An Antibody Against a Bacterial Cold Shock Domain

The surface this antibody Fv covers is a sheet of strands with exposed aromatic rings, bordered by loops that carry charges of both signs. It belongs to a bacterial cold shock domain-containing protein. All structures and binding changes here are computed by a model, not measured.

Target sequence: MSDRLNGIVKWFSNAKGYGFIQPDEGDDVFVHHADIEMDGYRTLTEGEAVTFELVDNGTKGPRAQAVRRA

Starting design: VH: EVQLVESGPALVKPTQTLTLTCSFSGFSLDFLEVNVSWIRQPPGKALEWLALIIIGESKDYITYSSSLKTRLTISKDTSKSQVVLTMTNMDPVDTATYYCARTEADTEDTYFYFDLWGRGTLVTVSS VL: QPVLTQPPSASGTPGQRVTISCSGSSSIIGFLVVSWYQQVPGTAPKLLIYGNNNRASGVPDRFSGSKSATSASLAISGLQSEDEADYYCAASGVTLKEVAVFGGGTKLTVL

Modelled complex:
């Protein structure tokens, strides 16, 4: 069972294709648009609640995956 | 062709607030395509990252060095094509050359690097 | 906060191959992405290598980068007198506490 975390979208840019989630605890976590799970255009809005998995593999450092609106 | 130029005072007294400006010049620059860091280098010493602004289509994303965050403020002035750094309560240990640098984000490998640097501006903090 | 350790100096003669190492104080470098910067004394740093092993635009192919789980290396083959400079590694991760951490720098002397 993967650990899912809760957070609030701190910032997201469609032009850049990425953003940052502020988890309930800890530092901001990077999110790439490709890791957002939704139908249609994958985007997030500042202030919306999300759930996600935090992955820290190899040389890439921690990033949010399987990001879903709460 | 994009160029970055830092400007600010050469001499600051202890406890004063430093304000530095990074001006962009060259061919027509879309400010949305620019992310800027401030980085400093004390004489004869290593580089130290201070702050980043990621310029977005609506709001910007801003982050600071954890050890200096209470003293730093980064902002932009779009009308002047400038990024501004403010550092409060200057001390002689803050004497350094201050650089602004264009910061690229690699979204697939999730890291940052500094691909274009200004020439730097020396700030001496002395009574 | 990880400390990146570089040898304070390195030297070589023209035509030789020189390597400059960059290692993390906790062997954490395997989780970070390394870039390298050249600084000729009195000038601003210039990007040489990003993404561990990608050369920046305009950088000669005699400069190369590599990374293992415990260290990163900058290699300069066919050493030339203009390569005399300070060289800094930087490590970057996507956590927003620090955008990048720099090594202490290596002064390269061409004999």

Numbering runs sequentially along each chain. The target's aromatic patch comprises Trp11, Tyr18, Phe20, Phe30 and His32. At the start, the heavy-chain loop CDR-H2 covers the Trp11 end and CDR-H3 the Phe30 end, while CDR-H1 hydrogen-bonds to target Lys16. The light-chain loops reach target Asp27, part of the patch, and the target loop running from Asp56 to Pro62. Each variant is made from the working design, the best so far, and compared with it.

1. What happens when heavy-chain Tyr61 to Ser in CDR-H2 is paired with heavy-chain Glu108 to Tyr in CDR-H3? Result: the variant underperforms in silico. Tyr61 lies against target Lys10, Trp11 and Phe20 and hydrogen-bonds to Asp28, whereas serine holds no lasting contact. Tyr108 trades a backbone hydrogen bond to target Arg63 for packing against Phe20, Phe30 and Gly61, and the antibody docks differently. The new ring apparently cannot make up for the old one.

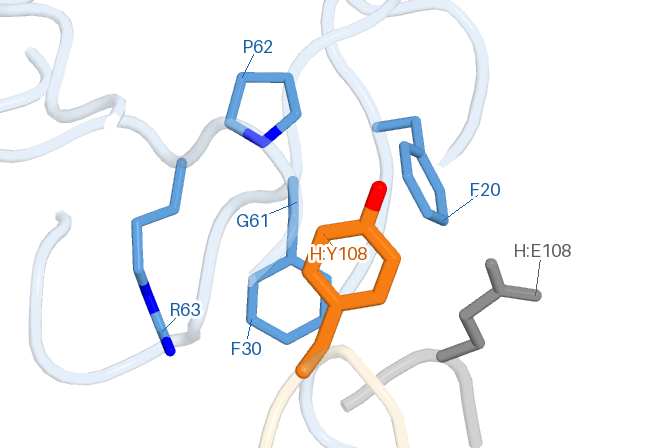
Heavy-chain Glu108 to Tyr, with the old binder laid onto the new pose, the old side chain gray, the new orange, and target Phe20, Phe30, Gly61 and Arg63 blue. In every panel, a dashed line is a polar contact in that particular model; the text goes by what most predictions agree on, which may be fewer bonds.

2. How do heavy-chain Lys59 to Ser in CDR-H2 and Thr110 to Val in CDR-H3 fare? Result: the pair is computed to be favorable and enters the working design. Ser59 keeps the backbone hydrogen bond to target Trp11 and replaces the salt bridge to target Glu46 with a hydrogen bond. Val110 rests on target Phe30 as threonine does, and a methyl in place of a hydroxyl may suit that ring better. Either substitution could carry the gain.

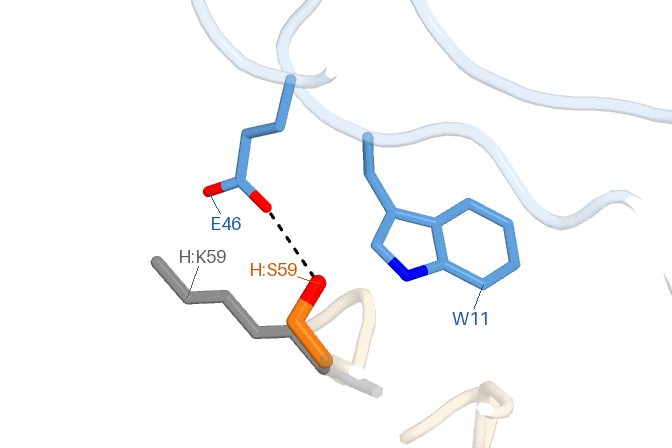
Heavy-chain Lys59 to Ser, with target Trp11 and Glu46.

3. What about adding aromatic rings through heavy-chain Leu32 to Tyr in CDR-H1, with Gly56 to Trp and Ser59 to Tyr in CDR-H2? Result: binding is far less likely by the model, which cannot place the antibody reliably. In the working design, Leu32 bonds through its backbone to target Lys16, while Gly56 and Ser59 lie beside target Trp11. Crowding there is a possible cause.

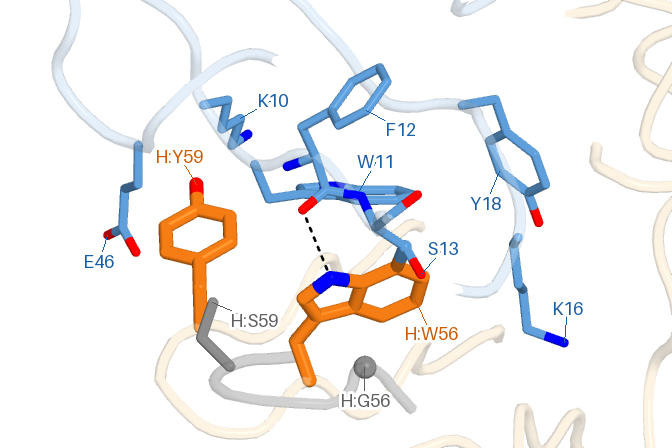
Heavy-chain Gly56 to Trp and Ser59 to Tyr, near target Trp11, Lys16 and Glu46.

4. What follows from heavy-chain Ile54 to Thr and Gly56 to Met in CDR-H2, with light-chain Thr95 to Tyr in CDR-L3? Result: the variant underperforms badly in silico and yields no dependable complex. Ile54 normally nestles among target Trp11, Lys16, Tyr18 and Phe20, a site that smaller, polar threonine probably fills poorly. The other substitutions add bulk where there is little contact and may also contribute.

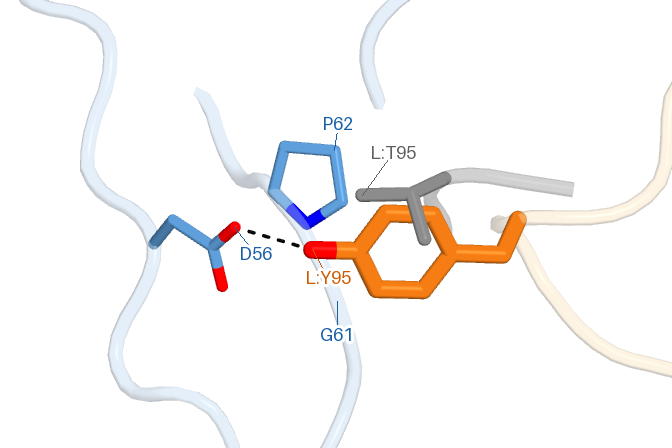
Light-chain Thr95 to Tyr, with target Asp56, Gly61 and Pro62.

5. How does the model judge heavy-chain Phe112 to Val in CDR-H3, with light-chain Phe31 to Gln in CDR-L1 and Thr95 to Asn? Result: the set is computed to be unfavorable. Phe31 lies along target Thr59, Lys60 and Gly61, but glutamine meets only Gly58, and Val112 gives up a faint touch on target Phe20. Light-chain Val94 shifts from target Pro62 to Phe20. Asn95 gains packing against target Val29 and Pro62 and a hydrogen bond to the Pro62 backbone, evidently too little to compensate.

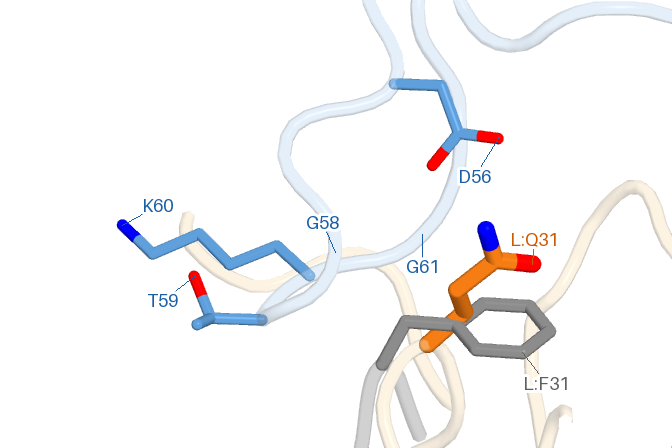
Light-chain Phe31 to Gln, beside target Gly58, Thr59, Lys60 and Gly61.

6. What if we combine heavy-chain Gly56 to Arg, Tyr61 to Leu and Val110 to Pro? Result: the model makes binding much less likely and settles on no clear arrangement. Leucine lacks tyrosine's ring and its hydroxyl for target Asp28, arginine adds bulk near target Trp11, and proline constrains the loop over target Phe30. Any of these could be responsible.

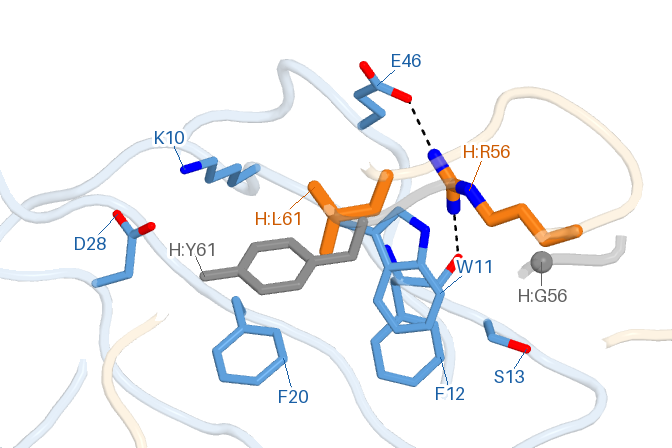
Heavy-chain Tyr61 to Leu and Gly56 to Arg, with target Lys10, Trp11, Phe20 and Asp28.

7. Where do the conservative substitutions heavy-chain Ile54 to Met, heavy-chain Glu108 to Asp and light-chain Thr95 to Ser lead? Result: they are computed to be strongly unfavorable. Met54 keeps target Trp11 and Tyr18 but loses Lys16 and Phe20. Asp108 retains the backbone bond to target Arg63 and adds one to Lys60, while position 95 remains unengaged. The visible loss points to isoleucine's branched shape, though the variant does not isolate it.

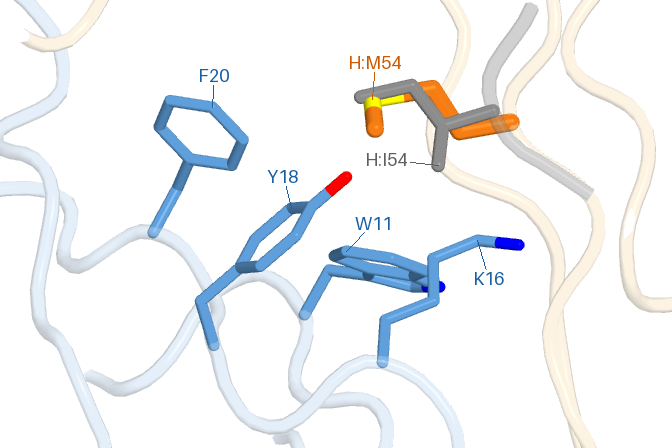
Heavy-chain Ile54 to Met, among target Trp11, Lys16, Tyr18 and Phe20.

8. What comes of heavy-chain Val34 to Ile in CDR-H1 and Ala105 to Ile in CDR-H3, with light-chain Val33 to His in CDR-L1? Result: this variant outperforms in silico and becomes the working design. Ala105 only grazes target Tyr18, whereas isoleucine spans Tyr18 and Phe30. Position 34 still just brushes target Lys16, position 33 stays unengaged, and heavy-chain Asp109 loses its packing against target Lys60. Fuller coverage of the rings is the likeliest explanation.

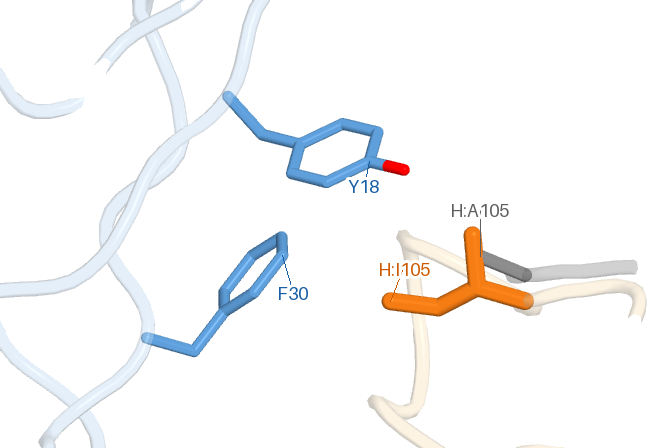
Heavy-chain Ala105 to Ile, with target Tyr18 and Phe30.

9. And heavy-chain Glu33 to Gln in CDR-H1, with heavy-chain Ser59 to Glu and Ile105 to Trp? Result: the variant underperforms by a wide margin in silico, with no trustworthy placement. Glu59 would bring a negative charge up to target Glu46, and tryptophan may be too large for isoleucine's place on target Tyr18 and Phe30. Glu33 has only a marginal contact with target Lys16 to lose.

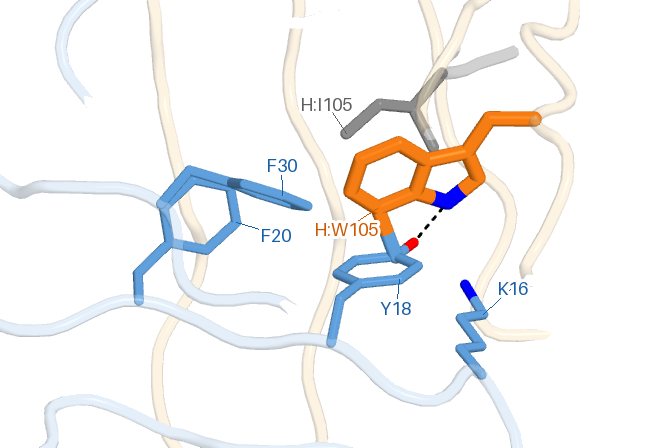
Heavy-chain Ile105 to Trp, with target Lys16, Tyr18, Phe20 and Phe30.

10. What is the effect of heavy-chain Ile55 to Leu and Glu57 to Ala in CDR-H2, plus light-chain Phe31 to Arg? Result: predicted binding is essentially unchanged, so the working design stays. Alanine gives up hydrogen bonds to target Ser13 and the backbone of Asn14 and Ala15, and heavy-chain Asp109 loses its salt bridge to target Lys60. Meanwhile, Arg31 exchanges loop packing for a salt bridge to target Asp56, and backbone bonds form from heavy-chain Leu55 and Glu33 to target Lys16. Gains and losses may cancel.

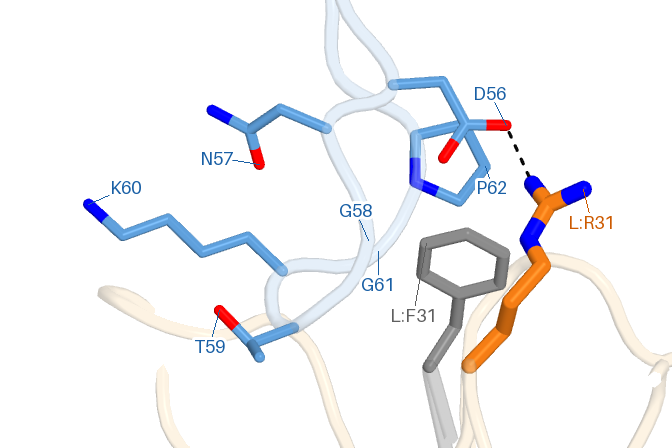
Light-chain Phe31 to Arg, beside the target loop from Asp56 to Pro62.

11. How about heavy-chain Glu57 to Tyr together with Tyr61 to Asn? Result: the pair is computed to be highly unfavorable, leaving the docking uncertain. Asparagine is probably too short to reproduce tyrosine's reach across target Lys10, Trp11, Phe20 and Asp28. Variant 10 shows that losing Glu57 can be absorbed, although a bulky ring beside target Ser13 may be another matter.

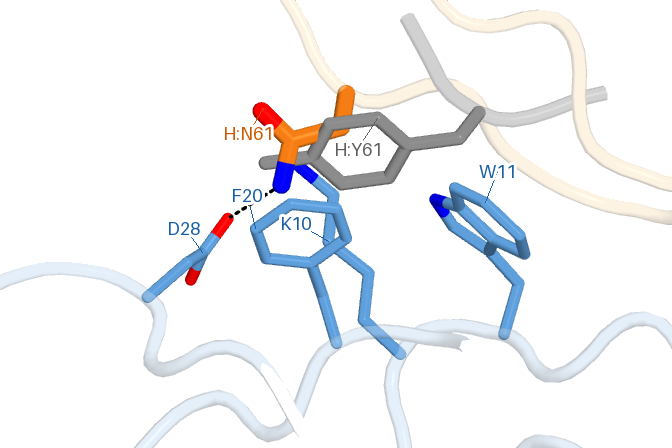
Heavy-chain Tyr61 to Asn, with target Lys10, Trp11, Phe20 and Asp28.

12. What do heavy-chain Asn35 to Ser in CDR-H1, heavy-chain Val110 to Ile and light-chain Phe31 to Leu add up to? Result: the variant comes out about level in silico and is not kept. Ile110 extends beyond target Phe30 to Gly61 and Arg63. That may be offset by Ser35, which drops a hydrogen bond to target Lys16, and by Leu31, which keeps target Gly58 but releases Thr59 and Gly61.

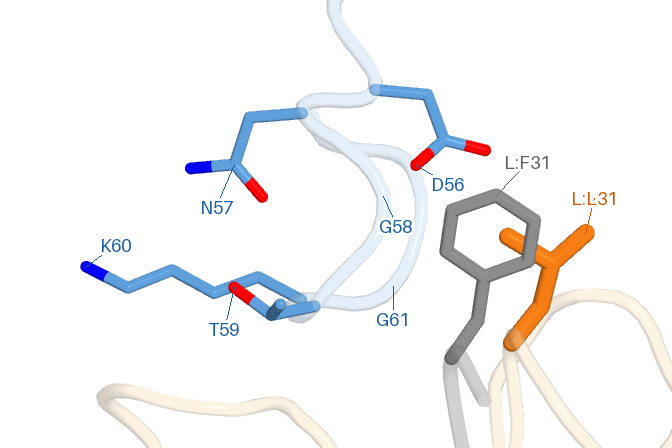
Light-chain Phe31 to Leu, beside target Asp56 through Gly61.

13. What would you expect from heavy-chain Glu57 to Gln and Ser59 to His, with heavy-chain Thr107 to Trp in CDR-H3? Result: by the model, this antibody is far less likely to bind. Gln57 loses glutamate's hydrogen bonds and merely skims target Ala15, while His59 preserves the bonds to target Trp11 and Glu46. Trp107 covers target Phe30 and His32 instead of Tyr18 and Phe30, and light-chain Phe31 slips off target Thr59 and Gly61. Added bulk may be displacing neighboring loops.

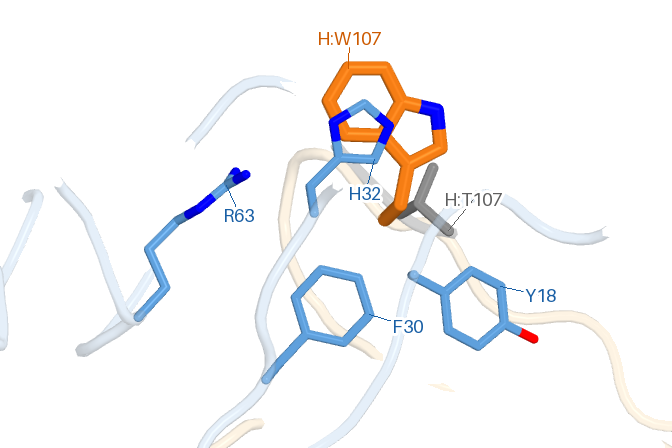
Heavy-chain Thr107 to Trp, with target Tyr18, Phe30, His32 and Arg63.

14. How does CDR-H2 respond to heavy-chain Glu57 to Pro, Ser59 to Lys and Tyr61 to Ser? Result: the variant underperforms severely in silico, and no convincing complex emerges. Lys59 is accommodated in the starting design, so suspicion falls more on the others. Proline may distort the loop beside target Ser13, and serine removes the ring that lies against target Trp11 and Phe20.

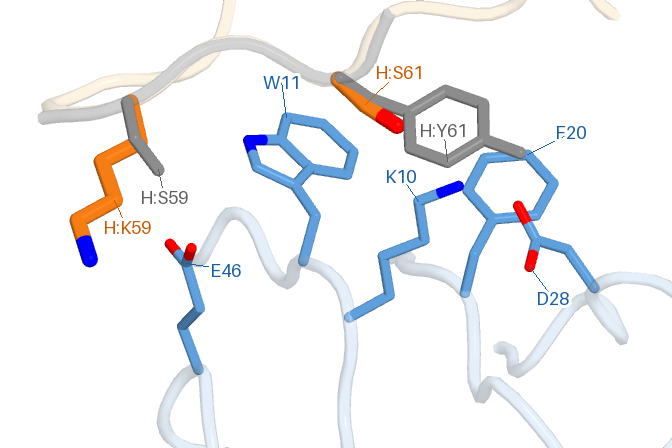
Heavy-chain Tyr61 to Ser and Ser59 to Lys, laid onto the earlier design's pose, with target Trp11, Phe20, Asp28 and Glu46.

15. What if the same loop takes heavy-chain Ser59 to Phe, Asp60 to Asn and Tyr61 to Gln? Result: the combination is computed to be very unfavorable. Gln61 still meets target Trp11 and Phe20 and hydrogen-bonds to Lys10, Trp11 and Asp28, so its contacts alone do not explain the drop, and Asn60 remains peripheral. Phe59 leans on target Trp11 but loses serine's hydrogen bonds. Bonds also vanish from heavy-chain Leu32 to target Lys16 and from heavy-chain Glu57 to target Ser13 and Asn14, suggesting a wider disturbance.

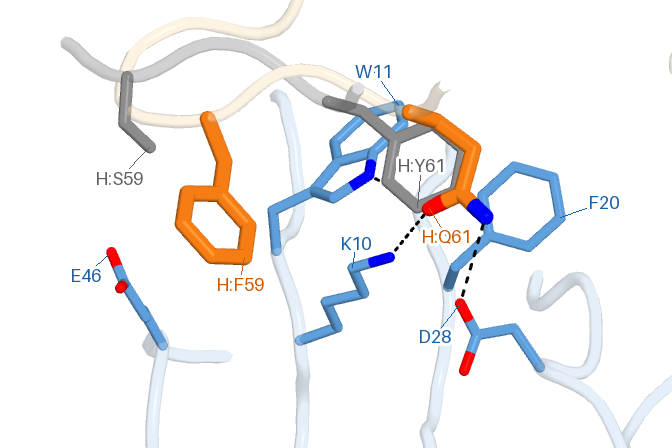
Heavy-chain Tyr61 to Gln and Ser59 to Phe, with target Lys10, Trp11, Phe20, Asp28 and Glu46.

16. How do heavy-chain Asp60 to Gly and Tyr61 to Arg perform alongside light-chain Phe31 to Ile? Result: the model finds binding much less likely and the geometry unresolved. Arginine would set a positive charge near target Lys10, glycine may loosen CDR-H2, and isoleucine removes the ring lying along target Gly58, Thr59 and Gly61. Their separate effects are unknown.

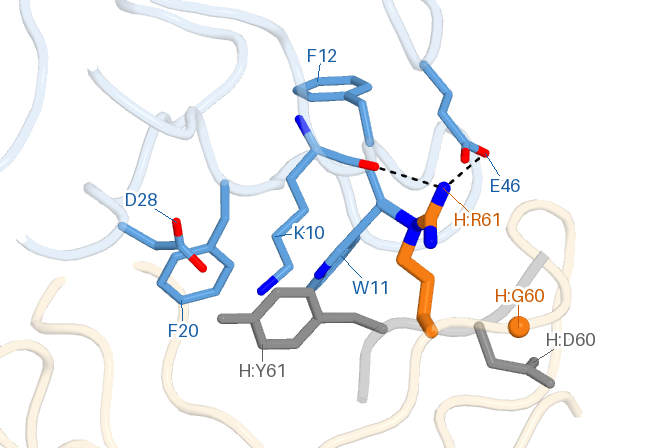
Heavy-chain Tyr61 to Arg and Asp60 to Gly, with target Lys10, Trp11, Phe20 and Asp28.

17. What happens with light-chain Phe31 to Arg and Val34 to Ile in CDR-L1, plus Ser92 to Thr in CDR-L3? Result: the variant outperforms in silico and becomes the working design. Arg31 again trades loop packing for a salt bridge to target Asp56, while positions 34 and 92 make no persistent contact. Heavy-chain Asp109 gains packing against target Lys60 and a backbone bond to Gly61, and heavy-chain Val110 also reaches that glycine. Light-chain Val94 leaves it, and heavy-chain Glu108 loses its bond to target Arg63. Unlike in variant 10, heavy-chain Glu57 is retained, which may let the salt bridge pay off.

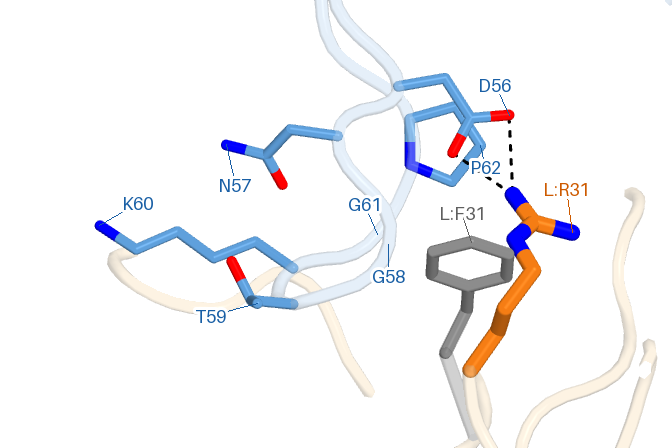
Light-chain Phe31 to Arg, with target Asp56 through Pro62.

Variant 17 is the best design overall and is predicted to be far more likely to bind than the start, with a confidently modelled interface. It carries heavy-chain Val34 to Ile, Lys59 to Ser, Ala105 to Ile and Thr110 to Val, with light-chain Phe31 to Arg, Val33 to His, Val34 to Ile and Ser92 to Thr.

Final design: VH: EVQLVESGPALVKPTQTLTLTCSFSGFSLDFLEINVSWIRQPPGKALEWLALIIIGESSDYITYSSSLKTRLTISKDTSKSQVVLTMTNMDPVDTATYYCARTEIDTEDVYFYFDLWGRGTLVTVSS VL: QPVLTQPPSASGTPGQRVTISCSGSSSIIGRLHISWYQQVPGTAPKLLIYGNNNRASGVPDRFSGSKSATSASLAISGLQSEDEADYYCAATGVTLKEVAVFGGGTKLTVL

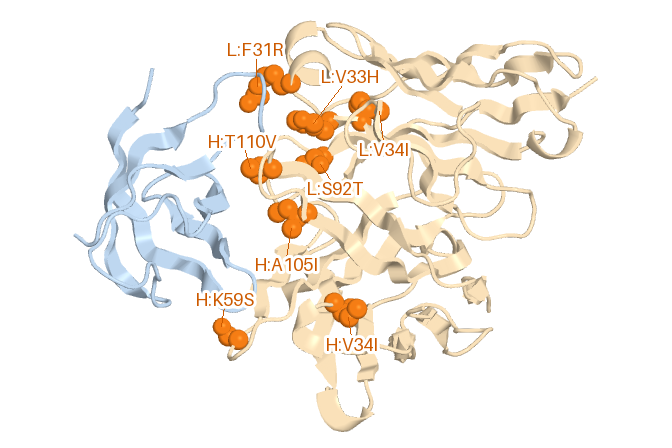
The final complex, with the target pale blue, the antibody pale orange, and side chains that differ from the start as orange spheres.

What, then, does this target want? Since substitutions always come in groups here, each positional preference is an inference. The predictions favor close, largely hydrophobic coverage of the aromatic patch: heavy-chain Ile54 and Tyr61 around target Trp11 and Phe20, heavy-chain Ile105 and compact Thr107 over target Tyr18 and Phe30, and valine or perhaps isoleucine at heavy-chain 110.

Around the rim, they favor matched polar partners. Heavy-chain Ser59 meets target Glu46, heavy-chain Asn35 meets target Lys16, and heavy-chain Glu57 meets target Ser13, though the latter two can be replaced without net cost in some combinations. Light-chain Arg31 and Lys97 supply positive charges for target Asp56 and Asp27.

The predictions disfavor every variant that replaces heavy-chain Ile54 or Tyr61, enlarges heavy-chain Gly56 or Ser59, or puts tryptophan at heavy-chain 105 or 107. On this aromatic surface, they favor keeping the central tyrosine and filling gaps with modest branched side chains.